Target, tubulin-specific chaperone A from Drosophilinae: MSRRRIATMSTAEGTSLRNAEGIRKFTNSMDPRLDQLVVYSSVLEHLLQQKRHFEQERDTEQLRLERFRCEGVKDNRIRVQMQVVKKVQSMLPNIVFKLRNEYDKFDRFLHREKGLQNINLSLYDKGLQLLNLCKKNLEQTL

Starting design, a 64-residue minibinder: MSEEERKKEEELELLRIILKALENAKKKIEEEGEEDDAEKYEIVKKRIEVYRKKIEEVERELAA

The two are predicted to dock like this:
């Protein structure tokens, strides 16, 4: 009993500590810096996806405009389609501005908080990969 | 357990960490939010739903 209890208690204590750590990872708040890392990453992912979405819509509507011109569609319909393209295009400058601002914030954060890689390497490395992706995307936009 | 299943278990753990962080951020904005946090709050809410769906999908794949 005592040896099984000691091993069970040691295993249970280890398991309880692991369960408490698992519960902390799963249900409780993490290190506030990790929370901030996740938030920066999620905002950047959203902005990048939003940028890609409107770029695809712009390209689609531009192709439709070119098709109308080739087919000799009436001038009024061409003019309406030009306004559709202009409206979609008008969404991009603000998205790019926000993406650049959030990129700069996250870049500074990750360089300031390099110690986070010792706490959760997977999230830290994903953050660095996302920064590199955003950097390349913004360079192509300029 | 196969290597594919082990990788899905690791992914699920990471997704749950991400979801918890987003839920914490949402709560913090609700309690302490400033005027310029309004767009961030809407993005965080959308990302929470994205990660909830991802978790459900991985859970279904592991249950199959």
């Amino acid at each position: 009993m005592s040896r099984r209890r000691i091993a069970t208690m040691s295993t249970a204590e280890g398991t309880s500590l692991r369960n408490a750590e698992g519960i902390r990872k799963f249900t409780n708040s993490m290190d506030p810096r990790l929370d901030q890392l996740v938030v920066y990453s999620s905002v950047l992912e959203h902005l990048l996806q939003q940028k890609r979405h409107f770029e695809q819509e712009r390209d689609t509507e531009q192709l439709r405009l070119e098709r109308f011109r080739c087919e000799g569609v009436k001038d009024n319909r061409i003019r309406v389609q030009m306004q559709v393209v202009k409206k979609v295009q008008s969404m991009l400058p603000n998205i790019v501005f926000k993406l650049r601002n959030e990129y700069d914030k996250f870049d500074r954060f990750l360089h300031r908080e390099k110690g986070l890689q010792n706490i959760n390497l997977s999230l830290y490395d994903k953050g660095l990969q996302l920064l590199n992706l955003c950097k390349k995307n913004l360079e192509q936009t300029l | 357990m196969s290597e594919e299943e082990r990788k899905k278990e690791e992914e699920l753990e990471l997704l749950r960490i991400i979801l918890k962080a987003l839920e914490n951020a949402k709560k913090k904005i609700e309690e302490e939010g400033e005027e310029d946090d309004a767009e961030k709050y809407e993005i965080v809410k959308k990302r929470i739903e994205v990660y909830r769906k991802k978790i459900e999908e991985v859970e279904r794949e592991l249950a199959a």

The site is mostly helical. Along one stretch, the target offers nonpolar Leu34, Val38, Val39 and Val43 among polar Asp35, Ser42, Glu45 and His46. Its Lys98 lies toward one end of the site, and Ser122, Leu123 and Lys126 toward the other. The binder lays helix 1 across target Val38 and Leu123, and helix 2 against the Ser42 to His46 region. Every structure here is computed, and every outcome is read from those predictions rather than measured. Each round mutates the best design so far, which I call the template.

Round 1 applies E23Q/K46A to the starting design. Binder Glu23, on helix 1, has no steady partner, and Lys46, on helix 2, only grazes target His46. The pair is predicted to be advantageous and becomes the template. Gln23 still makes no lasting contact and Ala46 still just brushes the histidine, but binder Leu14 now reaches target Lys126, and binder Arg47 settles against His46. Trimming the lysine may make room for its neighbour, and alanine suits a helix, though neither mutation is tested alone.

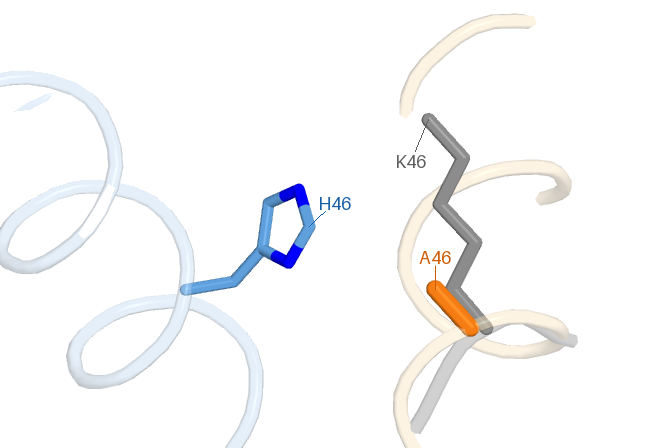
K46A beside target His46, with the old side chain in gray, the new one in orange and the target in blue. These views use one predicted model apiece and draw its polar contacts as dashes; the text follows the consensus of the predictions, so the two can differ.

Round 2 tries I43V/R47Q on helix 2. Ile43 rests on target Val43 and His46, while Arg47 lies against Ser42 and His46 and forms a salt bridge with Glu45. The variant ranks lower, so the template stays. In a shifted pose, both new residues keep the same partners, with the salt bridge becoming a hydrogen bond. Valine is a carbon short of isoleucine and may fill the space less well, but that cannot be separated from the lost charge.

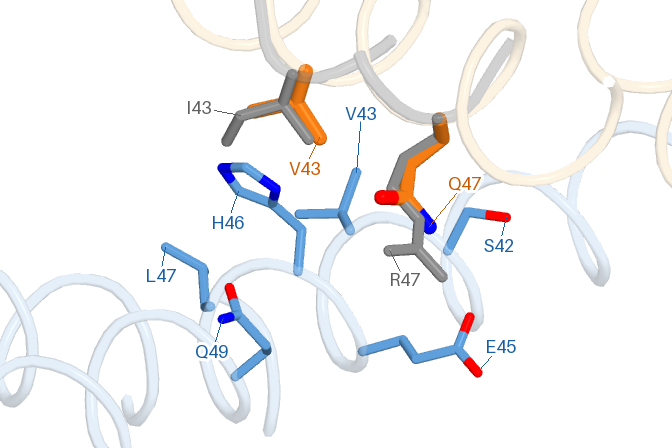
I43V and R47Q with target Ser42, Val43, Glu45 and His46.

In round 3, E13Q/A21E changes helix 1, where Glu13 pairs with target Lys25 and Ala21 sits against target Asp35 and Val38. The modelled interface deteriorates sharply. Gln13 has no steady contact, the binder shifts, and its Asn24 loses a hydrogen bond to Asp35. Glu21 brings its own negative charge close to that aspartate, so repulsion is a plausible cause alongside the missing salt bridge.

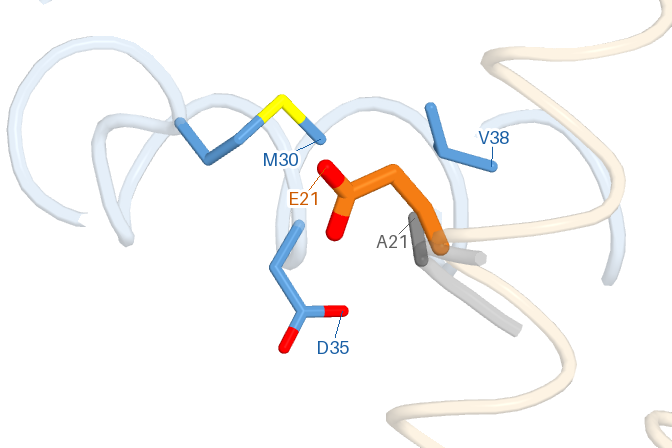
A21E with target Met30, Asp35 and Val38.

Round 4, E13W/I18L, replaces the partner of target Lys25 together with binder Ile18, which touches target Val38 and Leu123. This is predicted to be very damaging. The binder cannot be placed reliably, so there are no new contacts to read. Tryptophan trades a charge for bulk and leucine branches differently from isoleucine, and either could disturb the fit.

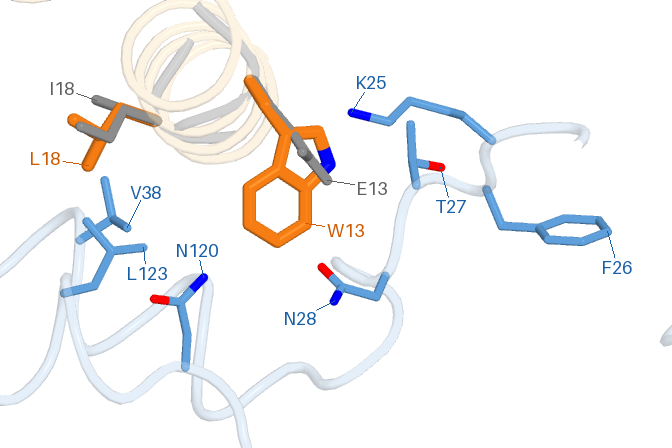
E13W and I18L laid onto the template's pose, near target Lys25, Val38 and Leu123.

Round 5 brings I17E/Y51I. In the template, Ile17 on helix 1 leans on target Ser29, and Tyr51 on helix 2 hydrogen bonds to target Glu45. The result ranks far lower. Glu17 finds a hydrogen bond to target Asn120, but Ile51 has no stable partner, the pose moves and binder Leu14 leaves Ser122. The new polar contact apparently does not make up for the lost packing and tyrosine hydroxyl.

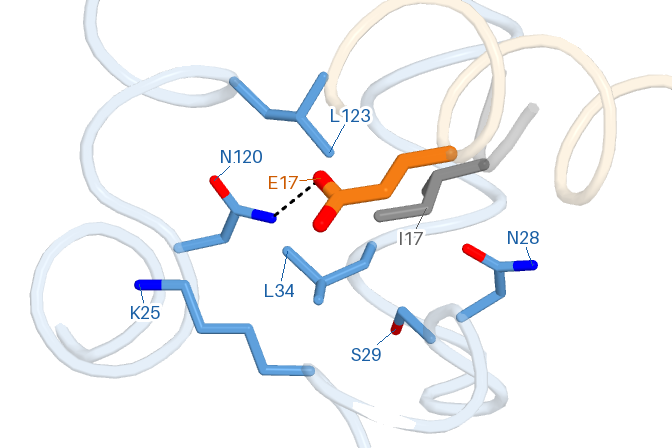
I17E among target Asn28, Ser29, Leu34, Asn120 and Leu123.

With L22F/Y51F, round 6 puts phenylalanine in place of both Leu22, which meets target Val38 from helix 1, and Tyr51, the partner of target Glu45. The pair is predicted to be severely damaging, and no dependable pose emerges. Phe51 lacks the hydroxyl needed for the hydrogen bond, while a ring at position 22 may crowd Val38.

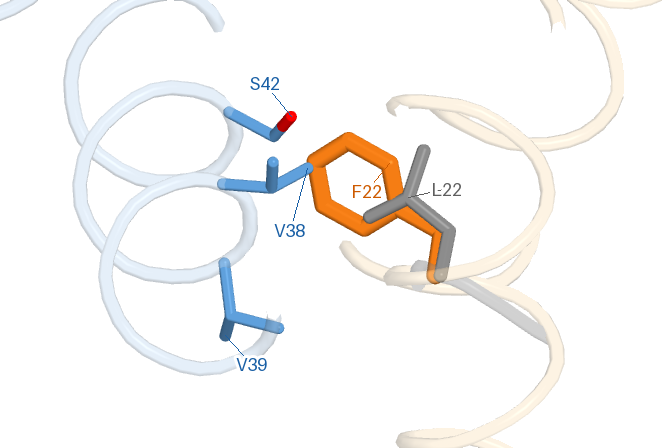
L22F superimposed on the template's pose, with target Val38, Val39 and Ser42.

Round 7 combines E13Q/I43V, altering the salt bridge to target Lys25 and the packing against target Val43 and His46. The modelled interface deteriorates. The new valine keeps both neighbours, whereas Gln13 lets go of the lysine. The lost charge pair is the visible difference, although a smaller side chain can also touch the same residues less snugly.

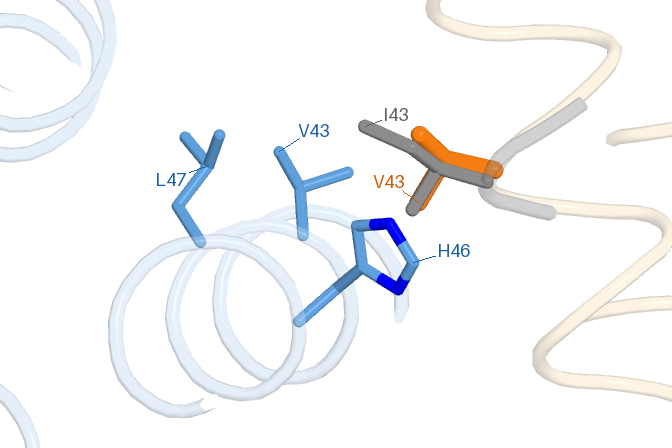
I43V facing target Val43, His46 and Leu47.

In round 8 the mutations are I43V/A46F. Binder Ile43 sits on target Val43 and His46, and binder Ala46 only skims that histidine. This variant ranks lower. The valine retains its partners, but Phe46 finds none. Binder Arg47 gains a hydrogen bond to target Gln49 while coming away from Ser42 and His46, and binder Ile18 loses Val38. The ring may be unsettling nearby packing without contributing any itself.

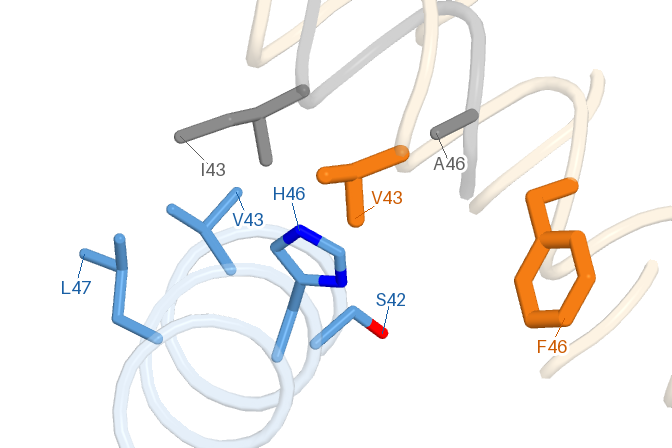
I43V and A46F with target Ser42, Val43, His46 and Leu47.

Round 9 tests E13D/I17F, at the binder positions that touch target Lys25 and Ser29 respectively. It ranks far below the template. Asp13 keeps the charge but loses the salt bridge, perhaps for lack of reach. Phe17 lies against target Leu34, Val38 and Leu123, yet the pose shifts, with binder Leu14 losing Ser122 and Ile18 losing Leu123. The ring may compete for surface that its neighbours already use.

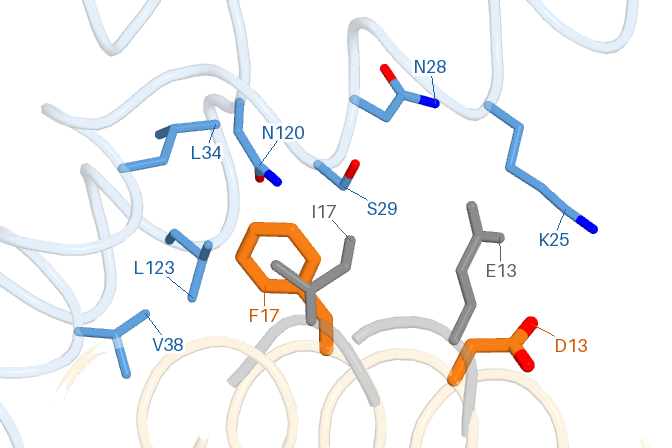
E13D and I17F with target Lys25, Ser29, Leu34, Val38 and Leu123.

Round 10, E13Y/L14H, changes adjacent residues on helix 1. Glu13 pairs with target Lys25, and Leu14 nestles among target Ser122, Leu123 and Lys126. The change is predicted to be highly damaging, leaving the binder's placement uncertain. Tyrosine cannot form the salt bridge, and polar histidine is probably a poor substitute for leucine against Leu123.

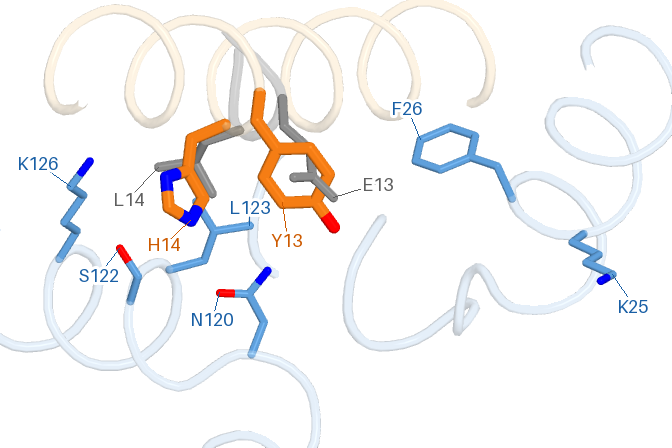
E13Y and L14H with target Lys25, Ser122, Leu123 and Lys126.

Round 11 moves to helix 2 with I43N/Y51H. Ile43 covers target Val43 and His46, and Tyr51 bonds to target Glu45. The design ranks much lower and yields no trustworthy pose. Going by chemistry alone, asparagine puts an amide where a hydrocarbon meets the target's valine, and histidine may be too short to reproduce the tyrosine's hydrogen bond.

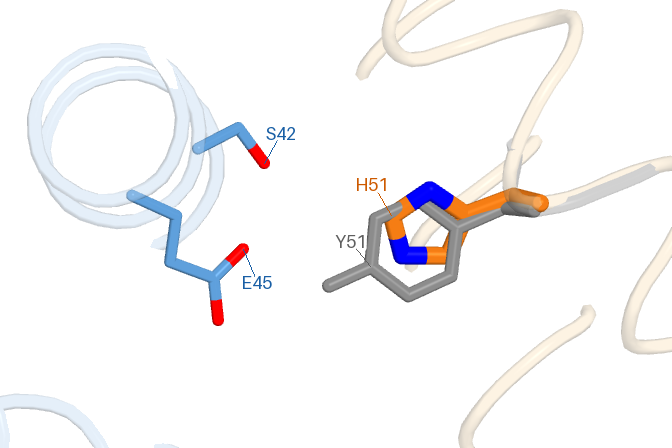
Y51H overlaid on the template's pose, beside target Ser42 and Glu45.

In round 12, I17V/I43H replaces the isoleucine on target Ser29 and the one on target Val43 and His46. These mutations are predicted to be strongly damaging. The complex is too uncertain to supply an explanation, but reduced bulk at binder position 17 and a polar ring at 43 could loosen both helices at once.

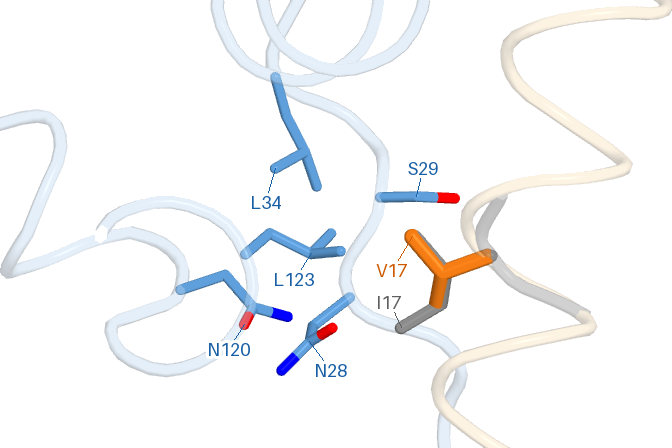
I17V laid onto the template's pose, near target Asn28, Ser29, Leu34 and Leu123.

Round 13 takes the same isoleucines, with their contacts to target Ser29, Val43 and His46, and makes I17G/I43F. The modelled interface deteriorates badly. The binder adopts a different pose, in which Gly17 merely brushes target Arg67 and Glu71 and Phe43 has no consistent contact. Glycine removes a side chain and tends to destabilize helices, while phenylalanine may not fit where isoleucine does.

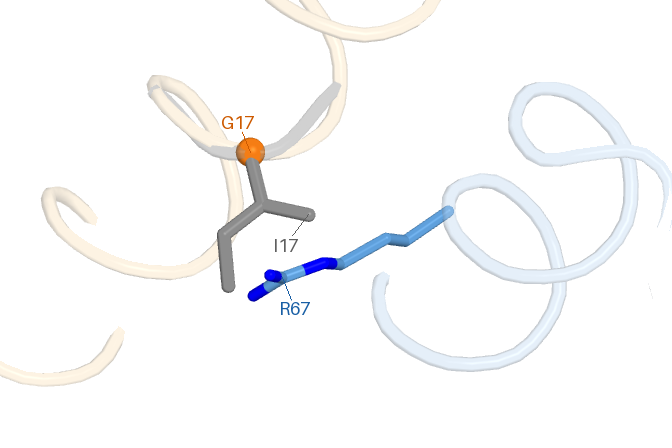
I17G near target Arg67, with the old binder laid onto the new pose.

Round 14 is E39G/I43V. Glu39, on helix 2, both lies against target Lys98 and forms a salt bridge with it, a turn away from Ile43 on target Val43 and His46. The variant ranks far lower. The valine again holds its contacts, but Gly39 makes none. The drop exceeds those of the earlier I43V pairs, which suggests that the Lys98 interaction, or a well-formed helix there, matters.

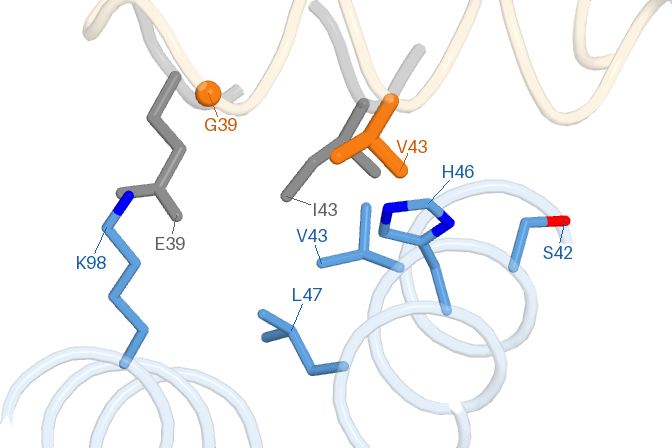
E39G and I43V with target Val43, His46 and Lys98.

Round 15 introduces amides through I43Q/R47N. The outgoing Ile43 contacts target Val43 and His46, and Arg47 contacts target Ser42, Glu45 and His46. The pair is predicted to be very damaging, with no reliable arrangement of the two chains. Glutamine probably suits the nonpolar contact poorly, and asparagine may not reach Glu45.

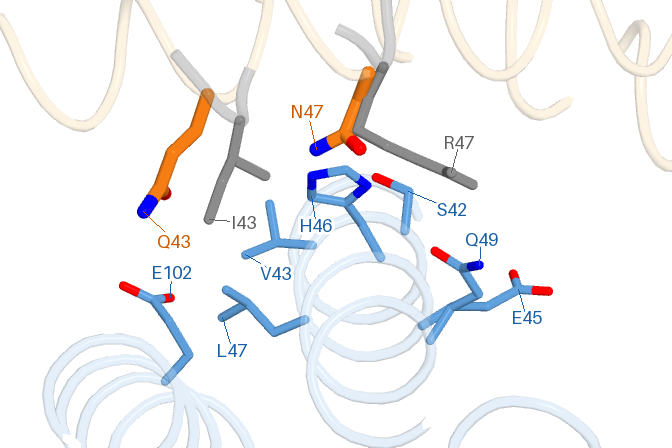
I43Q and R47N with target Ser42, Val43, Glu45 and His46.

For round 16, L22I/I43S alters the leucine on target Val38 and the isoleucine on target Val43 and His46. It ranks far beneath the template, and the binder's position is unresolved. Small, polar serine gives up most of the packing surface and seems the likelier culprit, though the changed branching at binder position 22 could contribute.

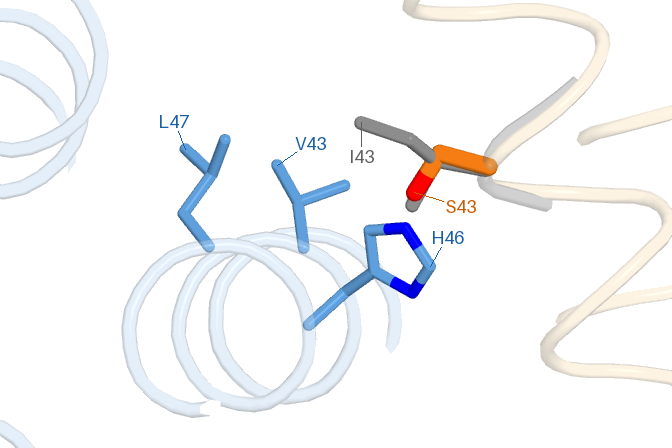
I43S superimposed on the template's pose, with target Val43, His46 and Leu47.

Round 17 enlarges helix 1 side chains with L14F/A25L. Leu14 meets target Ser122, Leu123 and Lys126, while Ala25 hardly reaches target Val39. The combination is predicted to be severely damaging. Without a credible pose the cause is open, but either larger residue might hold the helix away from the target.

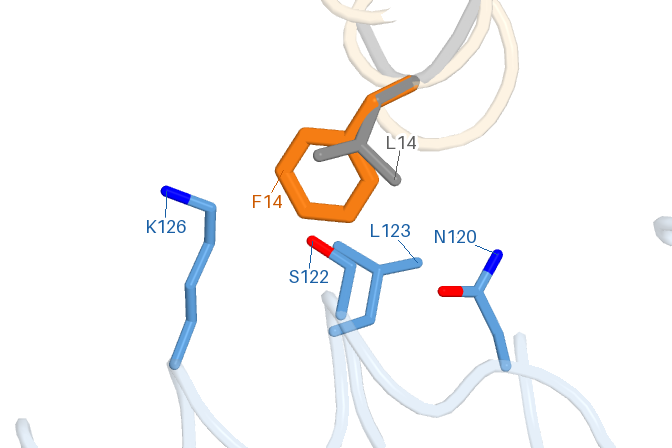
L14F overlaid on the template's pose, among target Asn120, Ser122, Leu123 and Lys126.

Round 18 makes A21I/R47Q. Ala21 sits against target Asp35 and Val38, and Arg47 lies on target Ser42 and His46 while pairing with Glu45. The modelled interface improves, and this becomes the template. Ile21 keeps alanine's partners and adds target Leu34. Gln47 keeps arginine's packing and hydrogen bonds to Glu45. As the pose shifts, target Lys126 leaves binder Leu14 to pack with Ile18 and hydrogen bond to Tyr51, while binder Asn24 loses its bond to Asp35. Since R47Q also appears in the lower-ranked round 2, fuller nonpolar packing by Ile21 is an attractive explanation, though neither mutation is isolated.

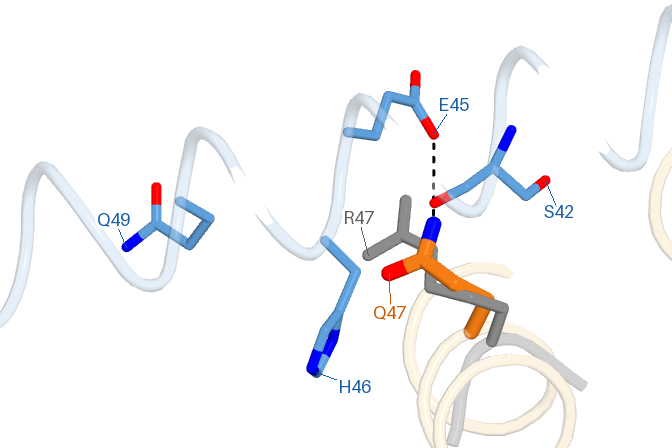
R47Q with target Ser42, Glu45, His46 and Gln49.

Round 19 applies I21W/Q47H to this new template, where Ile21 touches target Leu34, Asp35 and Val38, and Gln47 engages target Ser42, Glu45 and His46. The variant ranks much lower and cannot be placed with confidence. Tryptophan may overfill the space that accommodates isoleucine, and histidine may lack glutamine's flexible reach.

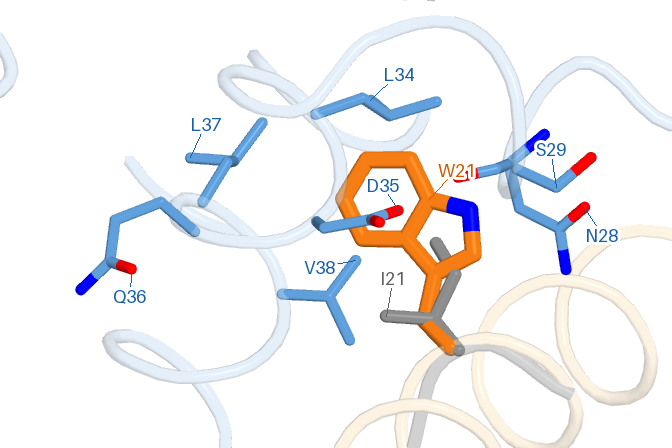
I21W laid onto the template's pose, near target Leu34, Asp35 and Val38.

The best design overall comes from round 18 and carries A21I/E23Q/K46A/R47Q. It ranks far higher than the starting design, and its interface is confidently predicted.

Its sequence: MSEEERKKEEELELLRIILKILQNAKKKIEEEGEEDDAEKYEIVKAQIEVYRKKIEEVERELAA

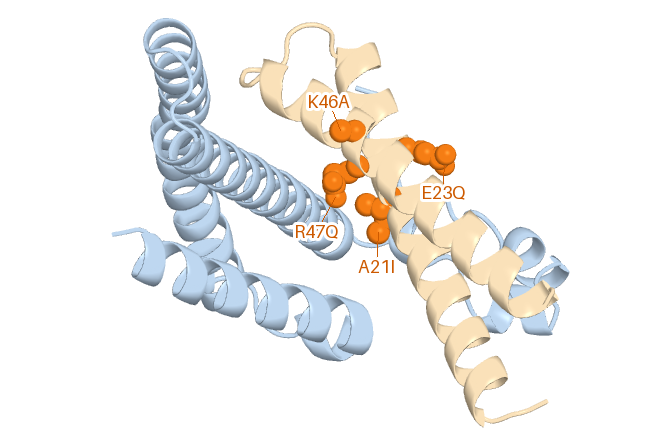
The whole final complex, with the target in pale blue, the binder in pale orange and side chains that differ from the start as orange spheres.

For this target, the predictions favor medium-sized aliphatic side chains along binder helix 1. Leu14 and Ile18 cover the target's Ser122, Leu123 and Lys126 patch, Ile17 rests on Asn28, Ile21 spans Leu34, Asp35 and Val38, and Leu22 also meets Val38. On helix 2, they favor isoleucine at position 43 against target Val43 and His46. Every variant replacing it ranks lower, even with valine, although each also carries a second mutation.

Around that packing, the favored polar residues are long enough to reach the target's charges: binder Glu39 for Lys98, Gln47 or Arg47 for Glu45, and Tyr51 for Glu45 and Lys126. Binder position 46 can stay small. Glu13 also looks worth keeping, since all variants that change it rank lower, even though its salt bridge to target Lys25 is not among the final contacts. With the caveat that all mutations come in pairs, the predictions argue against an acid facing target Asp35, glycine at helical contact positions, polar replacements for the binder's nonpolar core, and aromatic rings where its leucines and isoleucines already fit.